The target was an endonuclease from Clostridia.

Target sequence: MNKYFKKDNSYPNEAFIQFSIEKYFNDLGYEIDTLNQVDLIARKNDECWIVEAKGITSSVGLDFNTCLGQLIKSMKNDLSIYSIAVPKHIKYKRQCKLIPDYFRQLIKLHILLIDEKGDVTIIYPYDDISDKFLL

Starting minibinder sequence: NDDEDDDEFTPGQIILMLEALKKYLKFIKKREKKSGVPSEETERKIKIIKKLAKELKKQAKKNNDPEIIELVEELIKKVDS

Predicted starting complex, target first:
């Protein structure tokens, strides 16, 4: 099982997404924690990010629902920044657009888009989804 | 411009959104109880939760999902109580 991850840690596998968000927050000076049940907790000053990451497998719809469900399960308060981290890919664009604007704004849902170079683009709760998927 | 016909909420997505709305309603009510004073911000957020619940109800009716319709109606009752 683990030995195949070394061969295929390429974009857009979940391992690539995970490494990309770890690097992103670490480079910005956040203290990261990957030992909890969520994929990443990043803390800096009073800011706390709770992040669930997902790559692309055979079914992006199932992957998206799994990621979102794991995030919602982790919600313990309304002070943290809740986020999903997904590939910057057309299938995830369609899934993200299904989330109503009011919902993203209510729960402060941030979406982290990871491209094939590992660069992170943030979709803030008030941002237009489609604008952020343009390269 | 229109590849959204198969982009309707699935029953699973509706349930996930309902779970999040229930959690945020609890967070908001807990904060109001701690302060002891109703606030305009709390009233606004509760109205947003109710609006979203009604929107999810419309989707559940389109999908002919009576069990999900019942779950949404229970959430709306909690908002109004």
């Amino acid at each position: 099982m683990n030995k195949y991850f070394k061969k295929d840690n390429s974009y857009p596998n979940e391992a690539f997404i995970q490494f990309s968000i770890e690097k992103y927050f670490n480079d910005l000076g956040y203290e990261i924690d990957t030992l909890n049940q969520v994929d990443l907790i990043a803390r800096k000053n009073d800011e706390c990010w709770i992040v669930e990451a997902k790559g692309i497998t055979s079914s992006v719809g199932l992957d998206f629902n799994t990621c979102l469900g794991q995030l919602i399960k982790s919600m313990k308060n309304d002070l943290s920044i809740y986020s999903i981290a997904v590939p910057k890919h057309i299938k995830y664009k369609r899934q993200c657009k299904l989330i109503p604007d009011y919902f993203r704004q209510l729960i402060k849902l941030h979406i982290l888009l990871i491209d094939e170079k590992g660069d992170v683009t943030i979709i803030y709760p008030y941002d237009d989804i489609s604008d952020k998927f343009l390269l | 411009n229109d590849d959204e016909d198969d982009d309707e909420f699935t029953p699973g997505q509706i349930i996930l959104m309902l779970e999040a709305l229930k959690k945020y309603l609890k967070f908001i009510k807990k904060r109001e109880k701690k302060s002891g004073v109703p606030s305009e911000e709390t009233e606004r957020k509760i109205k947003i939760i109710k609006k979203l619940a009604k929107e999810l109800k419309k989707q559940a009716k389109k999908n002919n999902d009576p069990e999900i319709i019942e779950l949404v109606e229970e959430l709306i009752k909690k908002v109004d109580s």

All structures, and every verdict on whether a swap strengthened, weakened or maintained binding, came from computation rather than measurement.

## Design 1: A20G and F27N

Both swaps fell in the binder's first helix, where Ala20 had rested against the target's Ile72 and Phe103, and Phe27 had covered the target loop from Met75 to Asp78. The design ranked far worse than the starting sequence, which remained the current lead. No reliable complex was predicted. Glycine may have loosened the helix, and asparagine offered less surface than a ring, but their effects could not be separated.

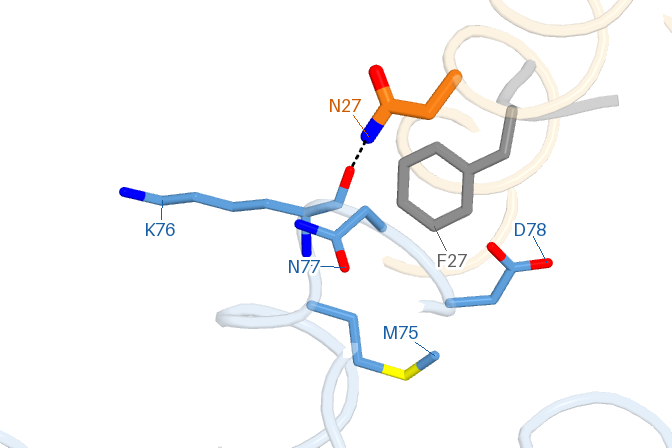
F27N beside target residues Met75 to Asp78, with the old side chain gray, the new one orange and the target's residues blue. The close-ups each come from a single predicted structure, whose polar contacts are dashed; the text follows the consensus of the predictions, so the two can differ.

## Design 2: K23Y and L52I

The binder's Lys23, in the first helix, had hydrogen-bonded to the target backbone at Ile72, Lys73 and Met75. Leu52, in its second helix, had touched the target's Pro100, Tyr102 and Phe103. Predicted affinity was far lower, and both swaps were dropped. The binder's placement became uncertain. Tyrosine probably could not imitate a lysine amino group among backbone carbonyls, and isoleucine's different branching may have fitted poorly.

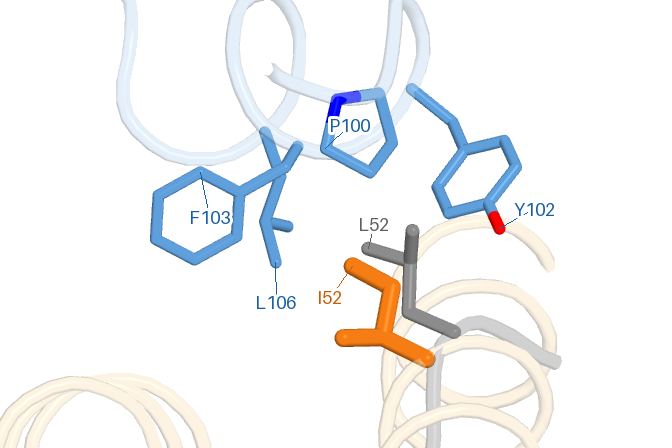
L52I with the target's Pro100, Tyr102, Phe103 and Leu106.

## Design 3: F9Y and K23E

Phe9, in the loop before the binder's first helix, had lain against the target's Leu98 and Pro100. It gained a hydroxyl, while the binder's Lys23 became acidic. The pair greatly underperformed the current lead in silico and was discarded. No dependable binding mode emerged. Glutamate's inability to donate lysine's hydrogen bonds was a plausible cause, though F9Y may have contributed.

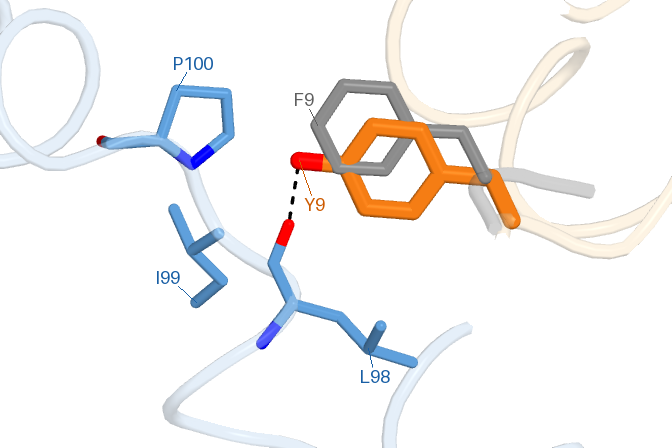
F9Y next to the target's Leu98, Ile99 and Pro100.

## Design 4: D3S and E8D

In the binder's acidic opening loop, Asp3 had only grazed the target's Arg94, and Glu8 the target's Leu98. The ranking was essentially unchanged, so the current lead stayed. Neither new residue kept a stable contact, suggesting that these glancing interactions had mattered little.

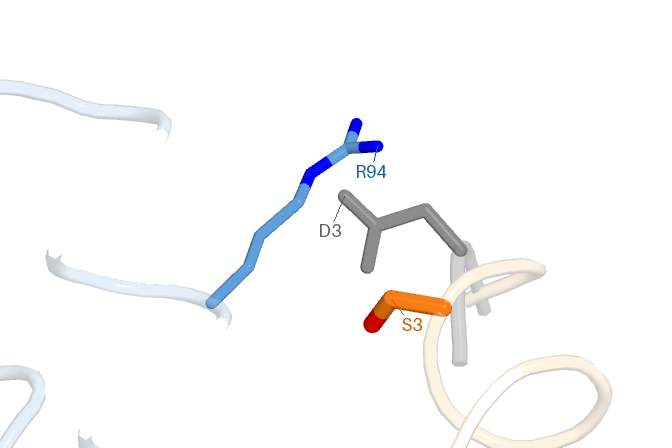
D3S near the target's Arg94.

## Design 5: D7S and L21Q

The binder's loop residue Asp7 had formed a salt bridge with the target's Arg94 and touched its Leu98. Leu21, in the binder's first helix, had met the target's Phe103. This design ranked far worse and was set aside. It could not be placed on the target with confidence, perhaps because it lost a charge pair, brought a polar amide to a hydrophobic patch, or both.

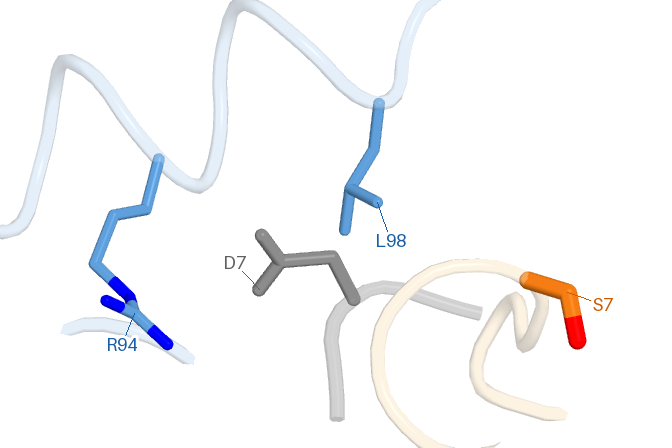
D7S overlaid on the earlier design's pose, with the target's Arg94 and Leu98.

## Design 6: F9I and M17K

Two binder residues bordering the target's Pro100 changed together: Phe9, which also reached the target's Leu98, and first-helix Met17, which also reached the target's Phe103. The result was a much lower predicted affinity, and neither swap was kept. The complex was too uncertain to read contacts from. Burying lysine's charge was probably costly, and losing the aromatic ring may have added to that.

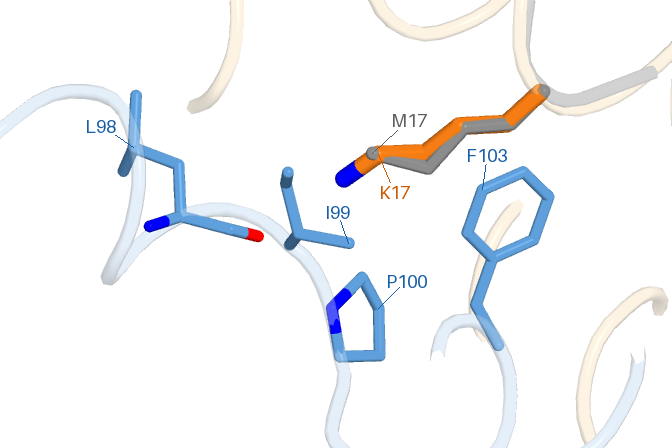
M17K superimposed on the earlier design's pose, with the target's Leu98, Ile99, Pro100 and Phe103.

## Design 7: K23M and F27Y

The binder's Lys23 and Phe27 sat a helical turn apart, the former bonding to target backbone and the latter lying across the target's Met75 to Asp78. The variant ranked far worse, leaving the current lead in place. No trustworthy bound structure was obtained. Methionine lacked the hydrogen-bonding amino group, and tyrosine's hydroxyl may have been hard to accommodate against the loop.

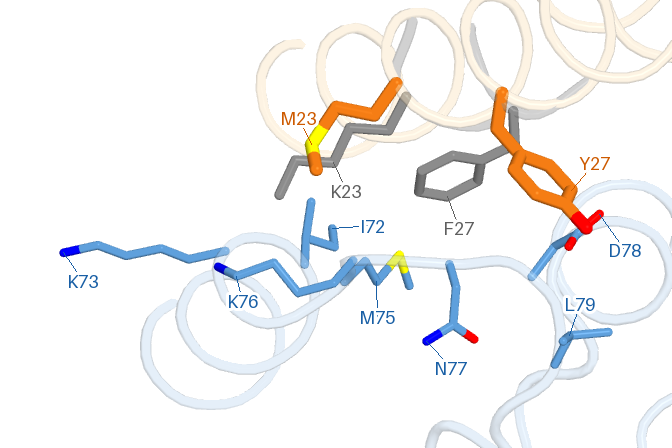
F27Y and K23M laid onto the earlier design's pose, with target residues Ile72 to Leu79.

## Design 8: K23M

Here the binder's Lys23, partner to the backbone of the target's Ile72, Lys73 and Met75, was swapped alone. Predicted affinity was lower, and lysine was retained. Met23 merely brushed the target's Met75. Methionine is similarly long and flexible, so the charged tip was probably what counted: carbonyls at the end of a helix, as here on the target, are good partners for a positive donor. The steeper fall in design 7 suggested that F27Y had done additional harm there.

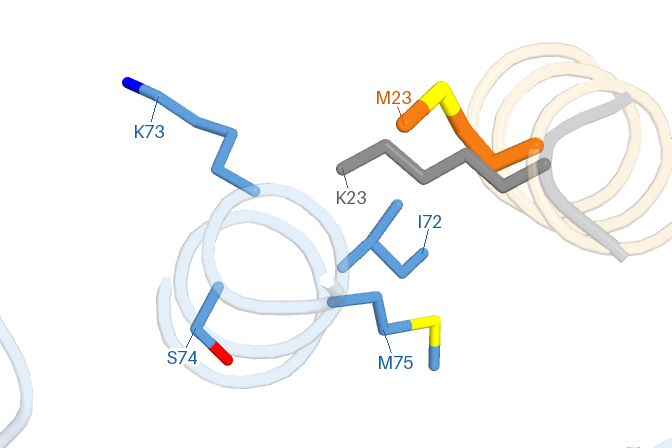
K23M beside target residues Ile72 to Met75.

## Design 9: Q13T and K23Y

Gln13, in the binder's first helix, had leaned on the target's Asn65 and hydrogen-bonded to it. It was shortened, while the binder's backbone-bonding Lys23 became aromatic. The design underperformed in silico and was not adopted. Thr13 kept the hydrogen bond, but Tyr23 found no lasting partner. The binder's Tyr24 also stopped packing against the target's Ile107, while the binder's Asp5 gained a hydrogen bond to the target's Gln95. Losing lysine again seemed the likeliest cause.

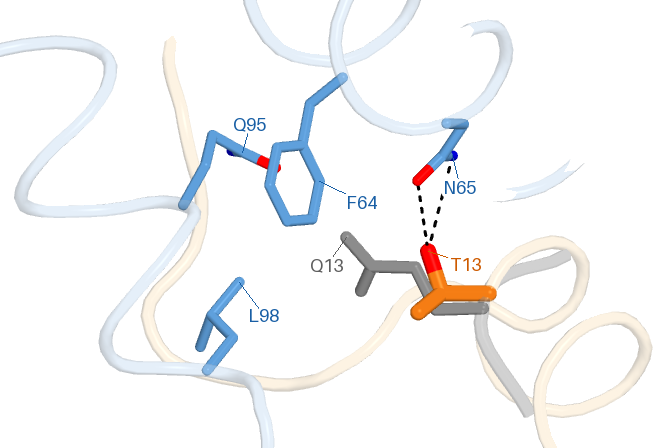
Q13T with the target's Phe64, Asn65, Gln95 and Leu98.

## Design 10: I14V and L56F

Neither Ile14, in the binder's first helix, nor Leu56, in its second, had consistently touched the target. This design ranked better and became the current lead, carrying both swaps forward. Val14 remained off the interface, whereas Phe56 reached the target's Pro100. Aromatic rings pack well against proline, which may explain the gain, although neither swap was tested alone.

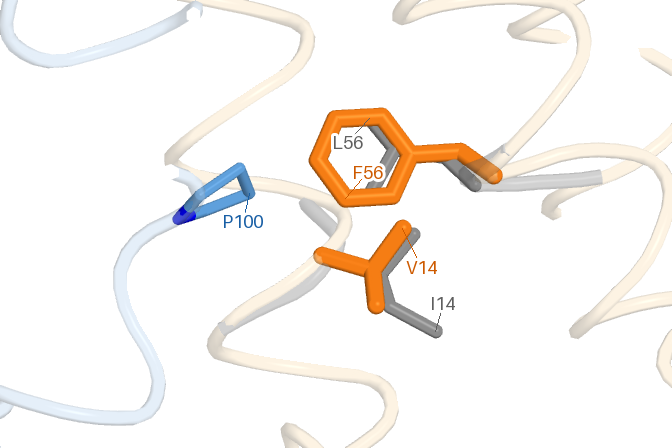
L56F and I14V, shown with the target's Pro100.

## Design 11: L52V

The binder's Leu52, nestled among the target's Pro100, Tyr102 and Phe103, was shortened by a carbon. Predicted affinity came out far lower, so leucine stayed. Val52 touched only Tyr102, and the binder's Lys51 lost a hydrogen bond to that same target residue. Hydrophobicity alone was apparently insufficient, and the site seemed to need leucine's reach and shape.

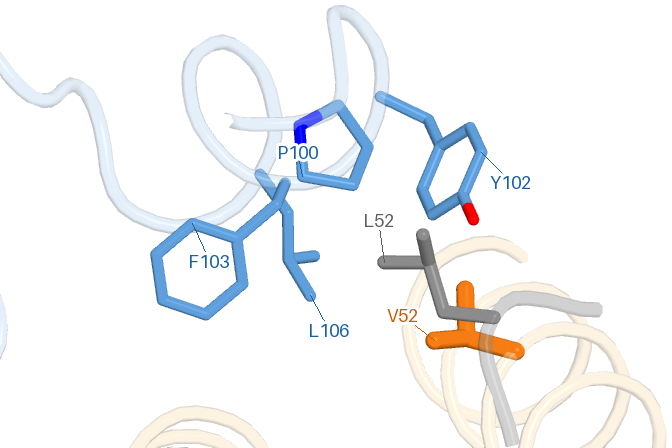
L52V with the target's Pro100, Tyr102, Phe103 and Leu106.

## Design 12: I49P

Ile49, within the binder's second helix, had pressed against the target's Leu106. The proline variant ranked far worse and was discarded. No convincing complex was modelled. Proline lacks the backbone amide hydrogen that a helix uses, so the damage probably went beyond one side-chain contact.

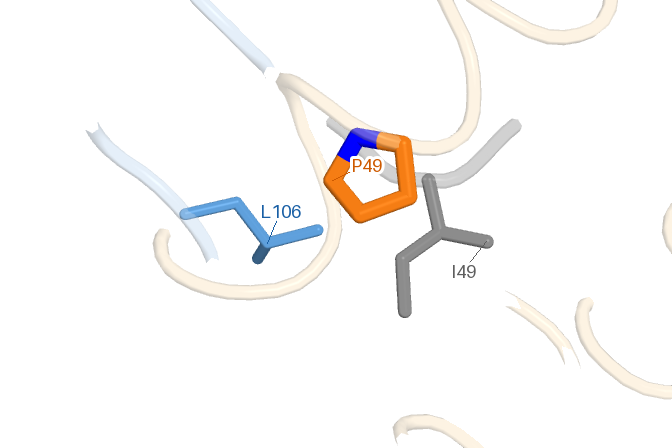
I49P overlaid on the earlier design's pose, next to the target's Leu106.

## Design 13: Y24Q

In the current lead, first-helix Tyr24 had contacted the target's Asp78, Leu106 and Ile107 and hydrogen-bonded to the backbone of Leu106. Glutamine outperformed it in silico, and this design took over as the current lead. Gln24 touched only the target's Leu106 and Ile107. The binder's Phe9 and Phe56 also lost contact with the target's Ile99 and Pro100, respectively. The contacts therefore did not explain the improvement.

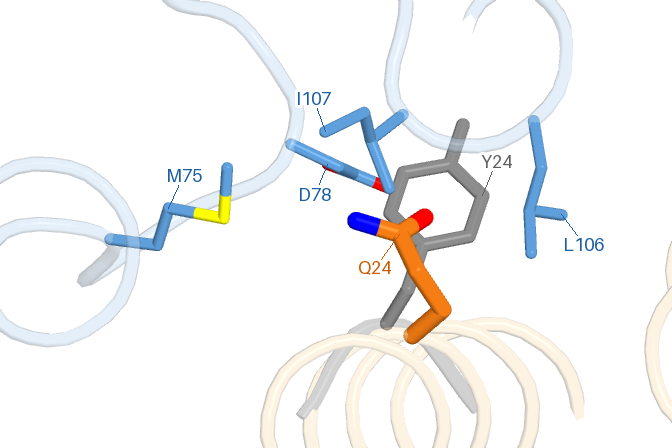
Y24Q among the target's Met75, Asp78, Leu106 and Ile107.

## Design 14: L16I and E55K

Leu16, in the binder's first helix, had lain against the target's Asn65 and Gly69, while Glu55, in the binder's second, had no regular partner on the target. Predicted affinity was higher, and both swaps joined the current lead. Ile16 added the target's Leu68 to its contacts, and Lys55 skimmed the target's Tyr102. Meanwhile, the binder's Gln13 lost its hydrogen bond to the target's Asn65, and the binder's Leu52 left the target's Pro100. A closer fit to the target helix or the altered charge could have been responsible.

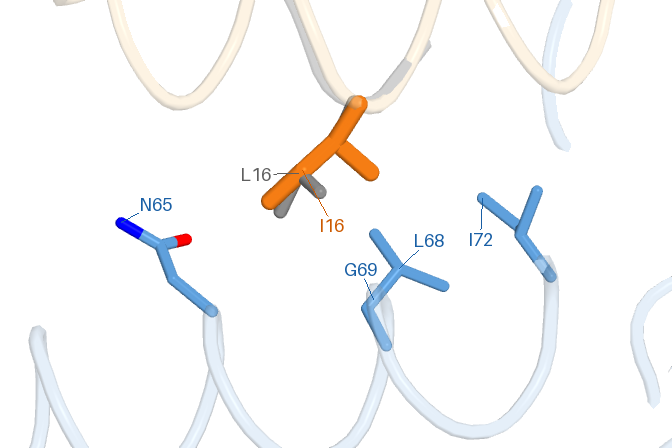
L16I against the target's Asn65, Leu68, Gly69 and Ile72.

## Design 15: L21V

The binder's Leu21, which had touched the target's Phe103, became smaller but stayed hydrophobic. The design ranked about level with the current lead and did not replace it. Val21 gave up that contact and only grazed the target's Leu106. This position apparently depended less on reach than binder position 52 did.

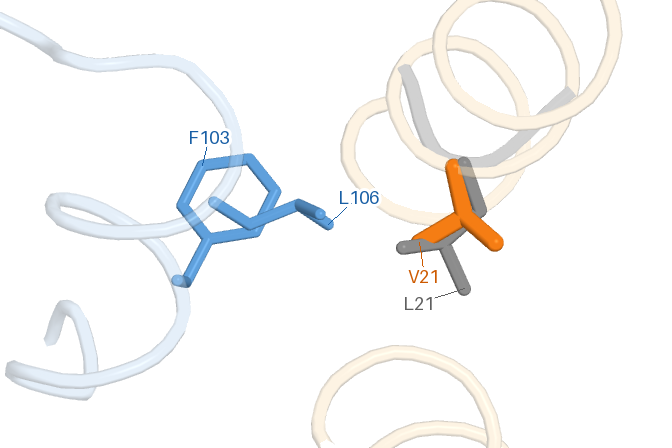
L21V near the target's Phe103 and Leu106.

## Design 16: A20M

A long side chain replaced the methyl group of the binder's Ala20, which had sat against the target's Ile72 and Phe103. It underperformed by a wide margin in silico, and alanine was kept. Met20 retained those partners and added the target's Leu68 and Ile107. However, the binder's Ile16 and Gln24 parted from the target's Gly69 and Leu106, respectively, and the binder's Lys23 lost its bond to the target's Lys73 backbone. The extra bulk probably wedged the surfaces apart.

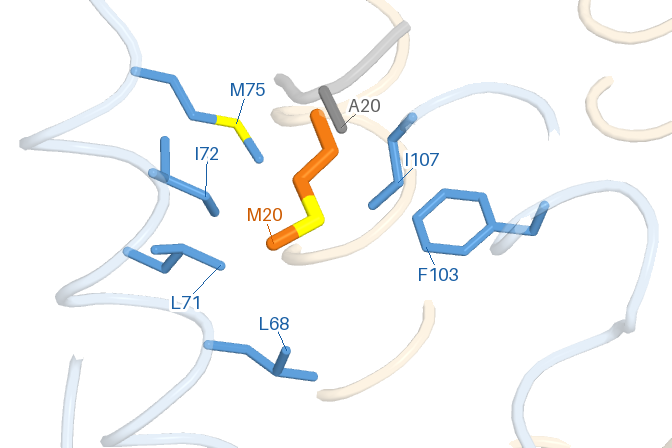
A20M among the target's Leu68, Leu71, Ile72, Met75, Phe103 and Ile107.

## Design 17: Q13E and K55Y

In the current lead, Gln13 had made only faint contact with the target's Asn65, as had Lys55 with the target's Tyr102. The double swap ranked far worse and was rejected. Glu13 packed against Asn65 and hydrogen-bonded to it, while Tyr55 held no persistent target contact. These contacts did not account for so large a drop, though the shift toward negative charge may have played a part.

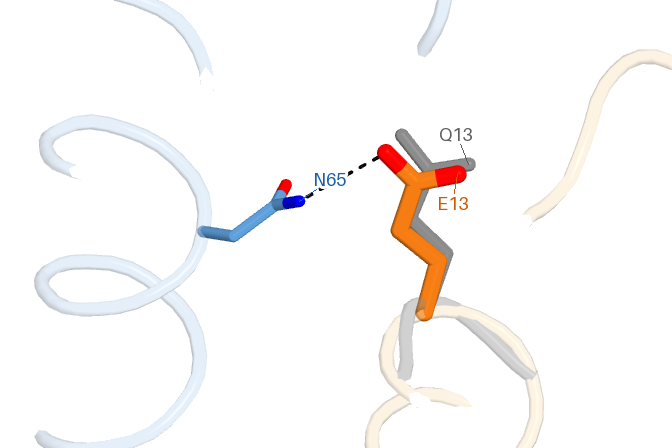
Q13E beside the target's Asn65.

## What the predictions favored

Design 14 was the best overall. It carried I14V, L16I, Y24Q, E55K and L56F, had a confidently modelled interface and ranked far better than the start.

Final sequence: NDDEDDDEFTPGQVIIMLEALKKQLKFIKKREKKSGVPSEETERKIKIIKKLAKKFKKQAKKNNDPEIIELVEELIKKVDS

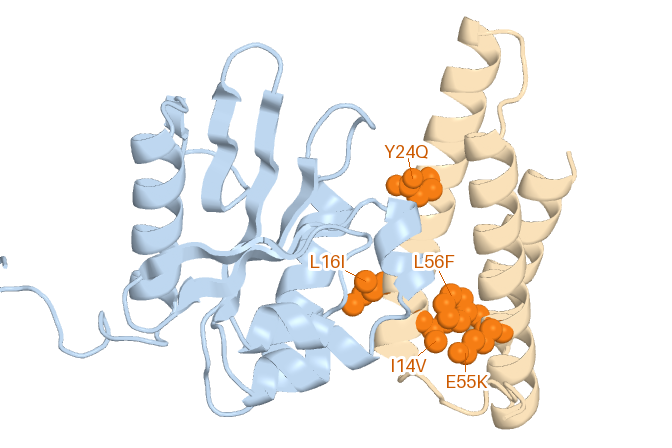
The final complex, with the target pale blue, the binder pale orange and side chains that differ from the start as orange spheres.

The predictions favored a close hydrophobic fit around the target's Ile72, Tyr102, Phe103 and Leu106. On the binder, that meant a small alanine at 20, leucine at 52 and a helix-compatible hydrophobic residue at 49, while 21 accepted leucine or valine. The binder's Phe9, Met17 and Phe27 extended this surface, although they were changed only in paired swaps. Glutamine was preferred to tyrosine at 24, and Ile16 with Lys55, like Val14 with Phe56, was favored as a pair.

Among polar contacts, the best supported was the binder's Lys23 bonding to target backbone, since every design that replaced it ranked worse. Salt bridges from the binder's Arg31 and Glu41 to the target's Asp78 and Lys108, respectively, appeared in the final model but went untested.

The predictions argued against removing Lys23, adding bulk at binder position 20, shortening 52 or placing proline at 49. With less certainty, because the swaps came in pairs, they also disfavored polar or charged side chains facing the target's Phe103 from binder positions 17 and 21.